Engineer: How does an antibody grip a site where acidic side chains, exposed backbone and hydrophobic patches lie side by side? The target is a phage protein from Weissella.

Target sequence: MKAIKKPIPVDVWQAVAEKQFNGKTFIVIDGADPDEVKKLVAEGYKSIGNQKDLHFEVETLEGTMRGEIDDYLVRGVQGELYVIKKYIFEQTYDVIG

Starting Fv: VH: QVQLVQSGGGLVQPGGSLRVSCAASGFTIGDYGMDWVRQAPGKGFEWVGRSGREEHGGTTEYAASVRGRFTISRHTSEDLLYLELNTVKTEDTAVYFCARHSVTRTPDKPRSSGLGIWGQGTMVTVSS VL: DIQMTQSPSSVSASVGDRVIITCRASQGINNKLAWYQQKPGRAPRLLIYDASNLHSGVPSRFSGRGSGTEFTLTINSLQPEDFATYYCQQRFHSSYTFGGGTKVEIK

Co-folded model of the target and the binder:
Amino acid sequence: MKAIKKPIPVDVWQAVAEKQFNGKTFIVIDGADPDEVKKLVAEGYKSIGNQKDLHFEVETLEGTMRGEIDDYLVRGVQGELYVIKKYIFEQTYDVIG
Amino acid sequence: QVQLVQSGGGLVQPGGSLRVSCAASGFTIGDYGMDWVRQAPGKGFEWVGRSGREEHGGTTEYAASVRGRFTISRHTSEDLLYLELNTVKTEDTAVYFCARHSVTRTPDKPRSSGLGIWGQGTMVTVSS
Amino acid sequence: DIQMTQSPSSVSASVGDRVIITCRASQGINNKLAWYQQKPGRAPRLLIYDASNLHSGVPSRFSGRGSGTEFTLTINSLQPEDFATYYCQQRFHSSYTFGGGTKVEIK
């Protein structure tokens, strides 16, 4: 028997690099307003501002997981946060909103 | 019964390669985050790397000390986790443990609570 | 990396004693600290997660406290089977780091 999983929409954001007025670069969650960022931080997201190693990290079911610039942060159907690589996201997801 | 049983290891010359294996029993390895952690003789622990679930892209992360030399992989249908040690150095001499993340429920979402299941350890000795 | 510093490096105690082990992080890690017990020749055993929560099957004589940068593991009424080395571990960053260990020896 073959089946296709029901497509259930999830919330997704791309982590992007942004230069601040002080000349330093940090990772921001593209398209998230300050209240959504605050919520994501409470859920286990954090931006790592080391200028030699900019990245983000997320508390997930698999532990604290590392995401790189341009990778995606996803809130899954059970409310769990996880990271997906940019190229995998582009191959496996349709953006609907 | 939930357990991790390790195999492989042994003596290897500097610059050589070997593979250590970790077999899951009583659970499906593909459903969990898995870590490798090592302990040099008479010393504490050093995290080696992490393998994420295939459902979330199967990403891996490595400690800086081993990045580019070690590879974590899975044979999920057989419930196996591997650590391939390449271009080994004497400072890689250690007991290597595989470990599974345990999960807690929280009010907002489930997440890892730490490394709750450990294999028995596999000794790797790098000696010229 | 976040450095984890344990003290003392060792302690000798009698059965029934209270033993307190301290762990300090080089930066704030909220409550993302775990404690492990390791007996010689054995794999570690998770005791405490998120600074204060007992892992399943761990005796209630073990307890944890702390947040931020300072944490303690307490063994109330030390038992003979508690002879072991204890390690703290931060899980705040993806690159996990461990304390240097505290060896508990029974007098």
């Amino acid at each position: 028997m073959k089946a296709i999983k029901k497509p259930i929409p999830v919330d997704v954001w791309q982590a992007v690099a942004e230069k601040q007025f002080n000349g330093k670069t940090f990772i921001v969650i593209d398209g998230a307003d300050p209240d959504e960022v605050k919520k994501l931080v409470a859920e286990g997201y954090k931006s790592i501002g080391n200028q030699k190693d900019l990245h983000f990290e997320v508390e997930t079911l698999e532990g604290t997981m590392r995401g790189e610039i341009d990778d995606y942060l996803v809130r899954g159907v059970q409310g769990e946060l996880y990271v997906i690589k940019k190229y995998i996201f582009e191959q496996t997801y349709d953006v609907i909103g | 019964q939930v357990q991790l049983v390790q195999s492989g290891g042994g003596l290897v010359q500097p610059g050589g390669s070997l593979r250590v294996s970790c077999a899951a029993s009583g659970f499906t390895i593909g459903d969990y985050g898995m870590d490798w952690v090592r302990q040099a003789p008479g010393k504490g622990f050093e995290w080696v790397g992490r393998s994420g679930r295939e459902e979330h892209g199967g990403t891996t992360e490595y400690a800086a000390s081993v990045r580019g030399r070690f590879t974590i992989s899975r044979h999920t249908s057989e419930d196996l986790l591997y650590l391939e040690l390449n271009t080994v150095k004497t400072e890689d001499t250690a007991v290597y443990f595989c470990a599974r993340h345990s999960v807690t429920r929280t009010p907002d979402k489930p997440r890892s609570s730490g490394l709750g299941i450990w294999g028995q350890g596999t000794m790797v000795t790098v000696s010229s | 990396d976040i450095q984890m510093t344990q003290s003392p490096s060792s302690v000798s105690a009698s059965v029934g004693d209270r033993v307190i082990i301290t762990c300090r992080a080089s930066q704030g890690i909220n409550n993302k600290l775990a404690w492990y017990q390791q007996k010689p020749g054995r794999a570690p055993r998770l005791l405490i997660y998120d600074a204060s929560n007992l892992h399943s099957g761990v005796p209630s004589r073990f307890s944890g406290r702390g947040s931020g940068t300072e944490f303690t593991l307490t063994i109330n009424s030390l038992q003979p089977e508690d002879f072991a080395t204890y390690y703290c571990q931060q899980r705040f960053h993806s690159s996990y780091t461990f304390g240097g260990g505290t060896k508990v020896e029974i007098k």

Analyst: It has to match charge, hydrogen bonding and shape at once. Every structure and binding outcome here comes from a model, not a measurement. Numbering runs sequentially along each chain. Antibody residues carry VH or VL, and unlabelled ones are the target's. The parent is the best design so far.

Engineer: Could VH R53Y+H56T+R111H with VL F92Y give a tighter hold?

Analyst: No, the predicted hold is far looser. In the parent, VH Arg53 and VH His56 contact Glu62, VH Arg111 pairs with Glu59, and VL Phe92 lies against Lys46. The variant has no reliable pose, and no single substitution can be blamed.

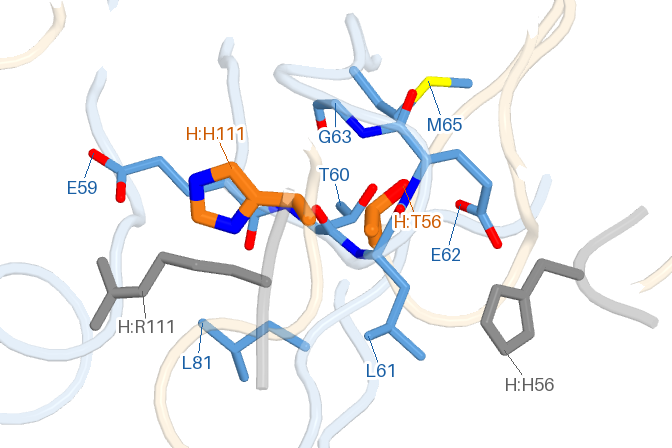
VH H56T+R111H overlaid on the parent's pose near Glu59 and Glu62, with old side chains gray, new ones orange and target residues blue. Only one of the repeated predictions is pictured each time, with dashes for its possible hydrogen bonds; the text counts only contacts that most of the models share.

Engineer: How does VH R111H alone rate for affinity?

Analyst: Negative, the model says. Histidine is shorter and mostly neutral, so it probably cannot keep this CDR-H3 arginine's salt bridge to Glu59, though its placement is uncertain.

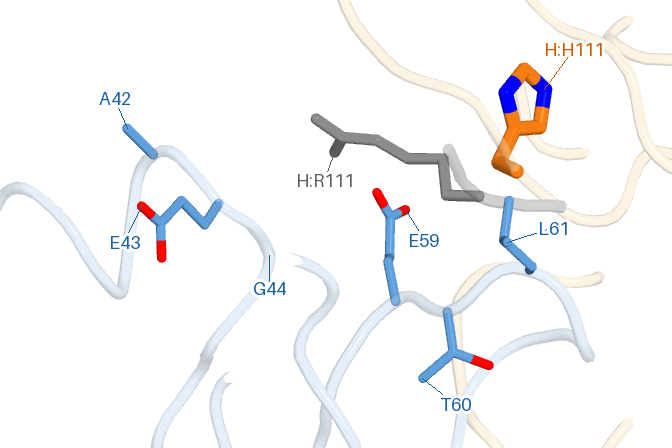
VH R111H beside Glu43, Glu59 and Leu61.

Engineer: How does VH R50W+D108S with VL K32T+Y96W alter recognition?

Analyst: Predicted recognition worsens sharply, with no dependable pose. The substitutions remove VH Arg50, which hydrogen-bonds to the Thr64 backbone, and VL Lys32, which pairs with Glu59. Either loss could matter. The other two positions have little contact in the parent.

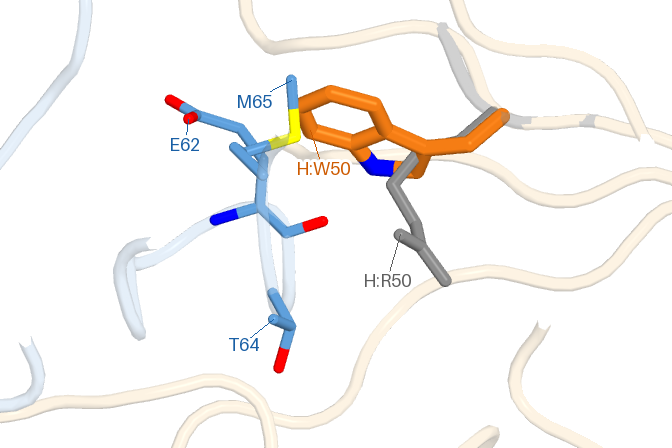
VH R50W overlaid on the parent's pose near Glu62, Thr64 and Met65.

Engineer: Is binding preserved with VH R50Y+R53Q?

Analyst: No, it is predicted to fall greatly. These CDR-H2 arginines contact Thr64, Met65 and Glu62. Removing both positive charges beside a glutamate may hurt, but the model cannot place the variant reliably.

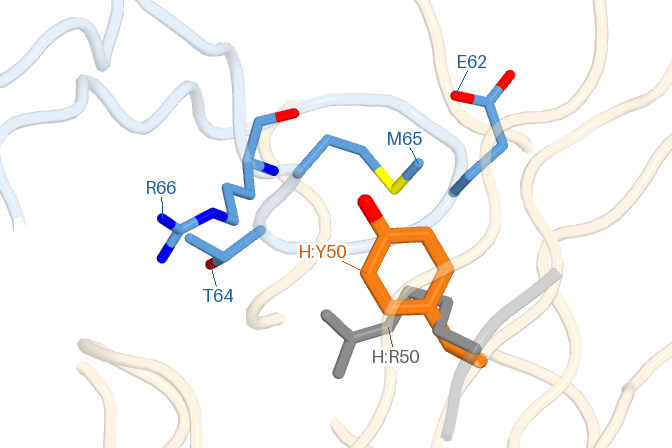
VH R50Y overlaid on the parent's pose near Thr64, Met65 and Arg66.

Engineer: What does VH P110S do to affinity?

Analyst: It reduces predicted affinity heavily and leaves the pose unresolved. This proline rests against Leu61 and restricts the CDR-H3 backbone. Serine plausibly gives up both the nonpolar contact and the stiffness.

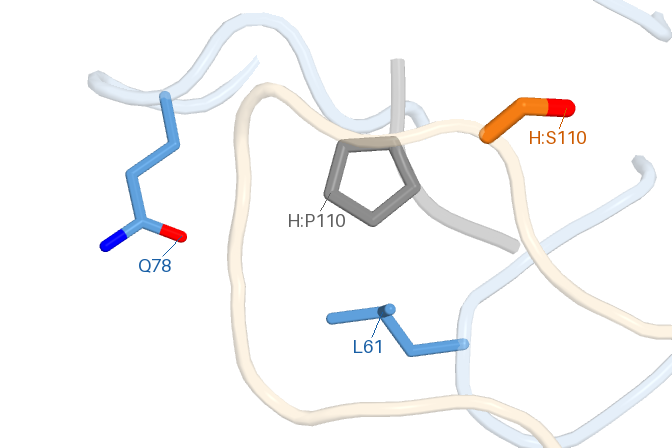
VH P110S overlaid on the parent's pose near Leu61 and Gln78.

Engineer: Could VH P110K tighten the hold?

Analyst: No, the modelled hold is much looser, again without a clear pose. Small and long polar replacements both fare badly, suggesting that the ring's shape or rigidity matters beside Leu61.

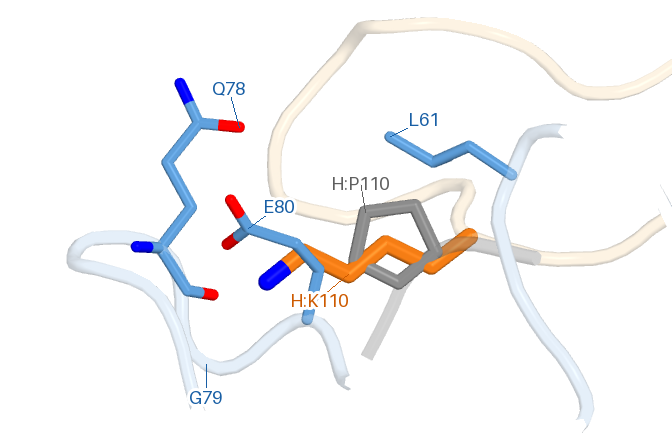
VH P110K overlaid on the parent's pose near Leu61, Gln78 and Glu80.

Engineer: Rate VH D108G+S112R with VL H93Y+S94G.

Analyst: Strongly negative in the prediction, with no trustworthy pose. In the parent, VH Ser112 bonds backbone to backbone with Thr60, and both CDR-L3 residues contact Glu57. Glycine lacks the hydroxyl that VL Ser94 offers Glu57, but the effects cannot be separated.

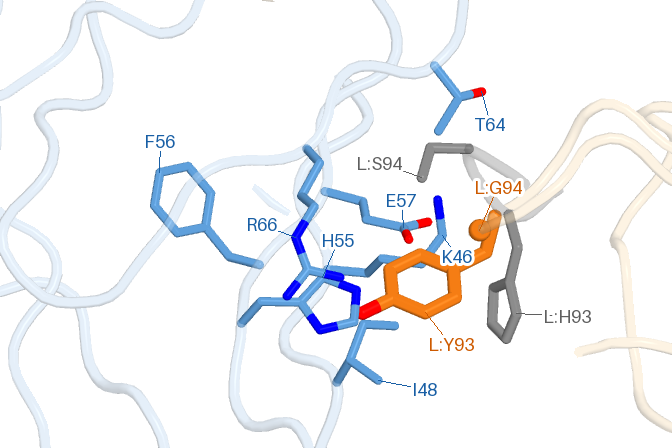
VL H93Y+S94G overlaid on the parent's pose near Lys46, Glu57 and Thr64.

Engineer: How does VL R91V affect recognition?

Analyst: Predicted recognition worsens, and the pose is uncertain. VL Arg91 bonds to Thr64 through its backbone, which valine also has, so that contact alone does not explain it. Lost positive charge or altered loop shape might.

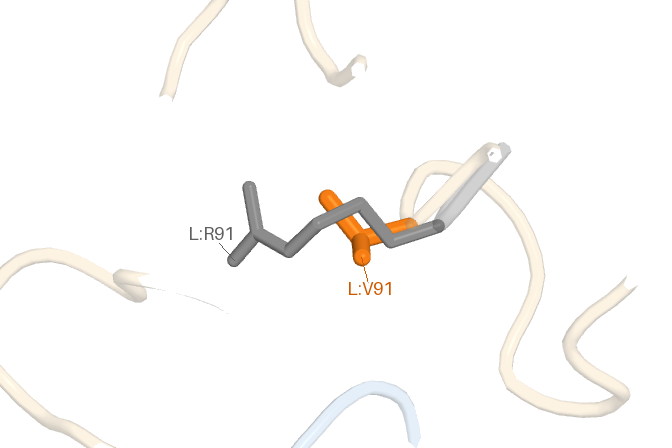
VL R91V overlaid on the parent's pose, with no target residue close enough to draw.

Engineer: Does binding survive VH R50T+P110F?

Analyst: It is predicted to drop steeply, and no pose is convincing. Threonine is probably too short to reach Thr64, and phenylalanine lacks proline's backbone constraint beside Leu61. Either could be responsible.

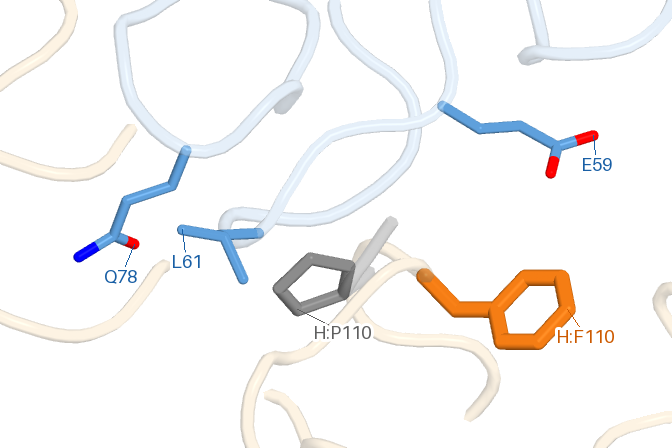
VH P110F overlaid on the parent's pose near Glu59, Leu61 and Gln78.

Engineer: What does VH D108G+S113A do to affinity?

Analyst: It raises predicted affinity, and this becomes the parent. Neither CDR-H3 position touches the target steadily, before or after, so contacts do not explain the gain. Shedding a negative charge near an acidic surface, or reshaping the loop, is a possible cause.

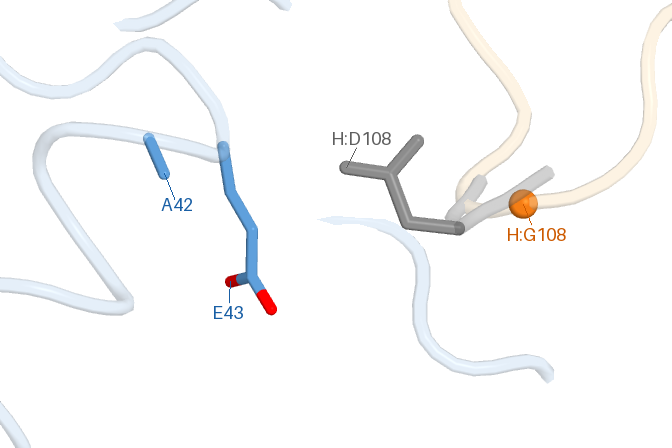
VH D108G near Ala42 and Glu43.

Engineer: Could VH R53I give a tighter hold?

Analyst: Yes, the modelled hold is tighter, and the substitution is carried forward. In the current parent, the arginine forms a salt bridge with Glu62. Isoleucine gives that up, keeps the backbone hydrogen bond and packing there, and also meets Leu61. Meanwhile VH Glu55 gains a salt bridge to Lys5. Nonpolar packing and these neighbouring adjustments seem to outweigh the lost charge pair.

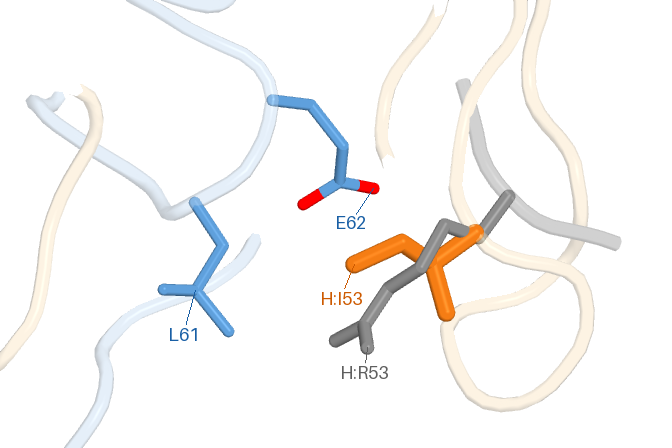
VH R53I beside Leu61 and Glu62.

Engineer: How do you rate VH I29V+S102D+S112N with VL F92W?

Analyst: Positive for predicted affinity, making this the new parent. VH Asn112 trades serine's backbone bond to Thr60 for side-chain bonds to the backbones of Thr60 and Leu61. VL Trp92 keeps the Lys46 contacts and extends its larger ring to Gly44. The other two make no steady contact, and VH Ile53 loses touch with Leu61. The credit belongs to the set.

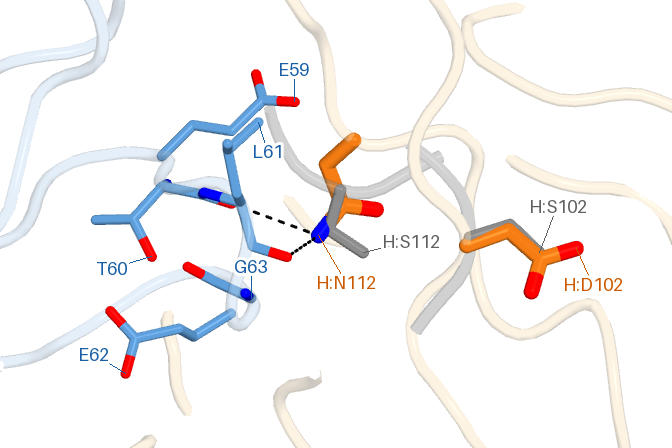
VH S112N+S102D near Thr60, Leu61 and Glu62.

Engineer: How does VH R105K alter recognition?

Analyst: Predicted recognition is about unchanged, so the parent stays. Lysine loses the arginine's hydrogen bond to Gln78, which suggests that bond contributes little.

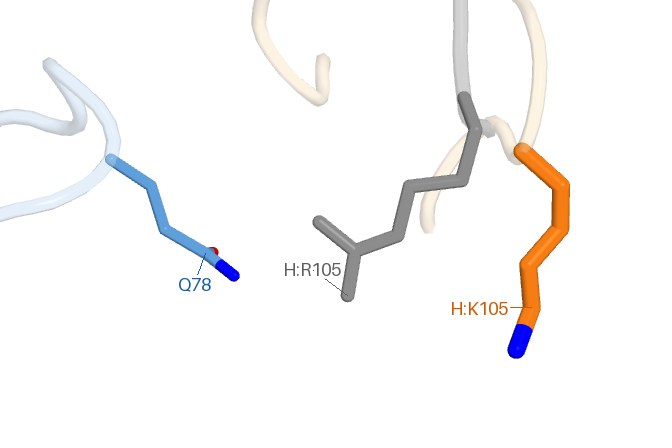
VH R105K near Gln78.

Engineer: Is binding preserved with VH E55S and VL R91I?

Analyst: No, predicted binding is greatly reduced. In this parent, VH Glu55 pairs with Lys5 and VL Arg91 with Glu59. Both salt bridges vanish, the replacements only graze the target, and the pose moves, pulling VH Arg50 off Thr64 and Met65. The charge pairs may help hold the orientation.

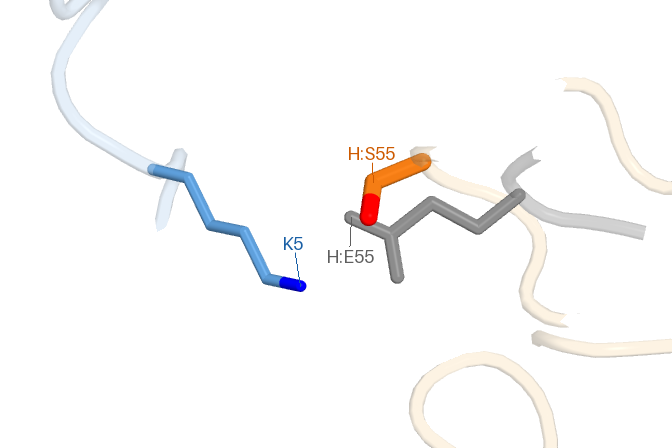
VH E55S near Lys5.

Engineer: What does VH G57V do to affinity?

Analyst: It lowers predicted affinity. Valine makes real contact with Ile88, which glycine only brushes, but VH Thr59 leaves Lys85 and VL Trp92 leaves Gly44. The branched side chain may strain CDR-H2 or nudge the antibody aside.

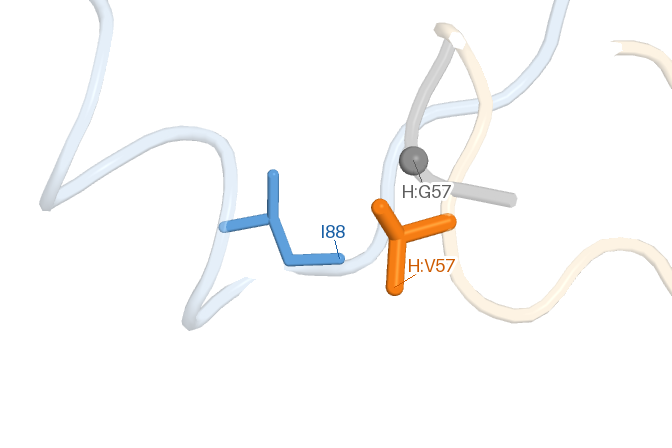
VH G57V beside Ile88.

Engineer: Could VH G33R+R50K+P110I with VL S94L tighten the hold?

Analyst: No, the predicted hold is far looser, and the pose changes. VH Arg33 gains a bond to the Glu62 backbone, and VH Ile110 still meets Leu61. However, VH Lys50 loses Thr64 and Met65, VL Leu94 loses Glu57, and VH His56 moves from Glu62 to Glu80. The new contacts apparently cannot make up for these combined losses.

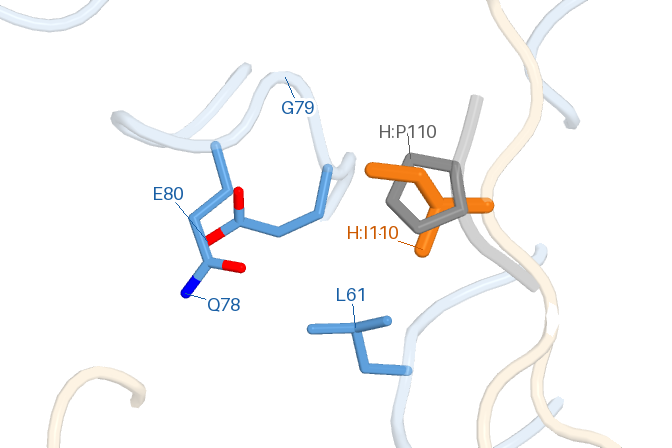
VH P110I near Leu61, Gln78 and Glu80, with the parent overlaid on the new pose.

Engineer: Rate VH R50Y on its own.

Analyst: Strongly negative, by prediction. Tyrosine keeps the Met65 packing but bonds to the backbone of Arg66 instead of Thr64, and VH Asn112 loses its Thr60 bond. Every variant replacing VH Arg50 fares badly, so its reach and guanidinium group probably suit this stretch of backbone.

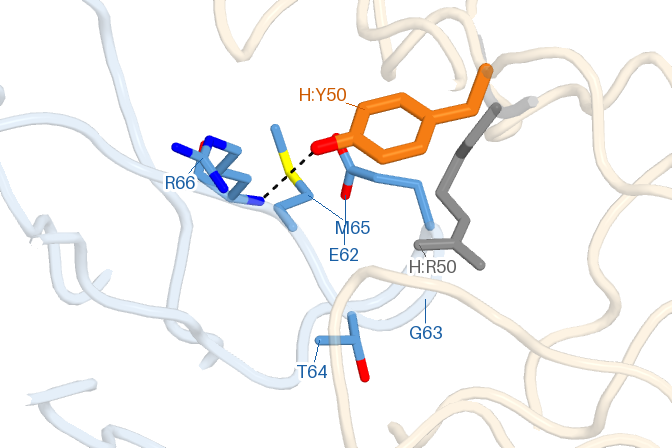
VH R50Y beside Thr64, Met65 and Arg66.

Engineer: How does VL K32R alter recognition?

Analyst: It is essentially unchanged in the model, so the parent stays. Arginine keeps lysine's packing and salt bridge with Glu59, suggesting that either long cation serves in CDR-L1.

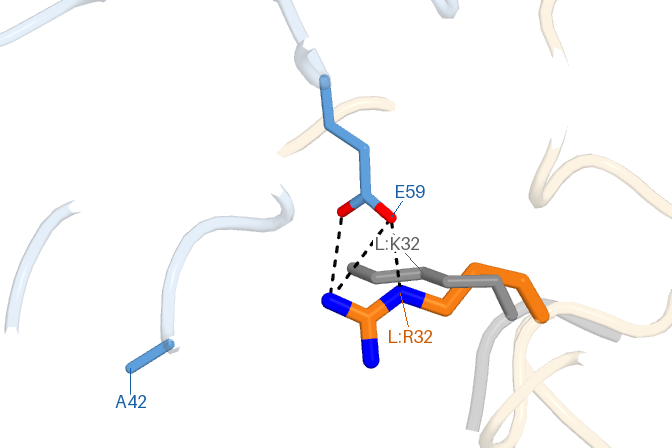
VL K32R beside Ala42 and Glu59.

Engineer: Which design is best overall, and what does this target want?

Analyst: The best carries VH I29V+R53I+S102D+D108G+S112N+S113A and VL F92W. It is predicted to bind far better than the start, with a confidently modelled interface.

Final Fv: VH: QVQLVQSGGGLVQPGGSLRVSCAASGFTVGDYGMDWVRQAPGKGFEWVGRSGIEEHGGTTEYAASVRGRFTISRHTSEDLLYLELNTVKTEDTAVYFCARHDVTRTPGKPRNAGLGIWGQGTMVTVSS VL: DIQMTQSPSSVSASVGDRVIITCRASQGINNKLAWYQQKPGRAPRLLIYDASNLHSGVPSRFSGRGSGTEFTLTINSLQPEDFATYYCQQRWHSSYTFGGGTKVEIK

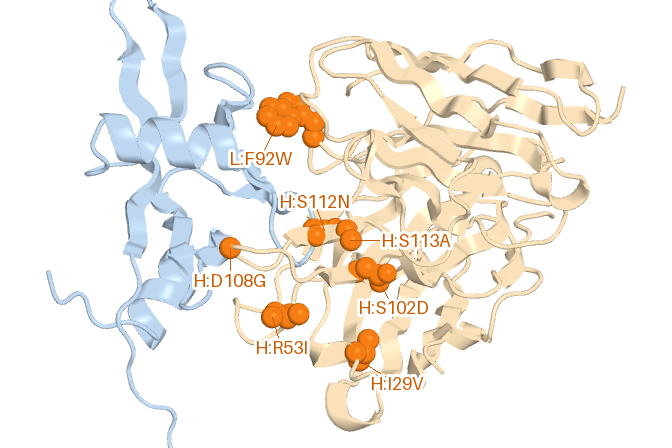
The final complex, with the target pale blue, the antibody pale orange and side chains that differ from the start as orange spheres.

Analyst: The predictions favor a grip centred on the target stretch from Glu57 to Met65. Glu59 suits long cations, here VL Arg91 and lysine or arginine at VL 32. VH Arg111 matters early, though it has no steady final contact. Exposed backbone suits well-placed hydrogen-bond partners, with VH Arg50 at Thr64 and VH Asn112 at Thr60 and Leu61. Glu62 takes bonds from VH His56 and VH His101, and Glu57 from VL Ser94.

Nonpolar contact comes from VH Pro110 at Leu61, VH Ile53 at Glu62 and VL Trp92 at Lys46, while VH Glu55 offers an acid to Lys5. The predictions argue against replacing VH Arg50 or VH Pro110, stripping positive charge from around Glu59, or putting a branched side chain in place of VH Gly57.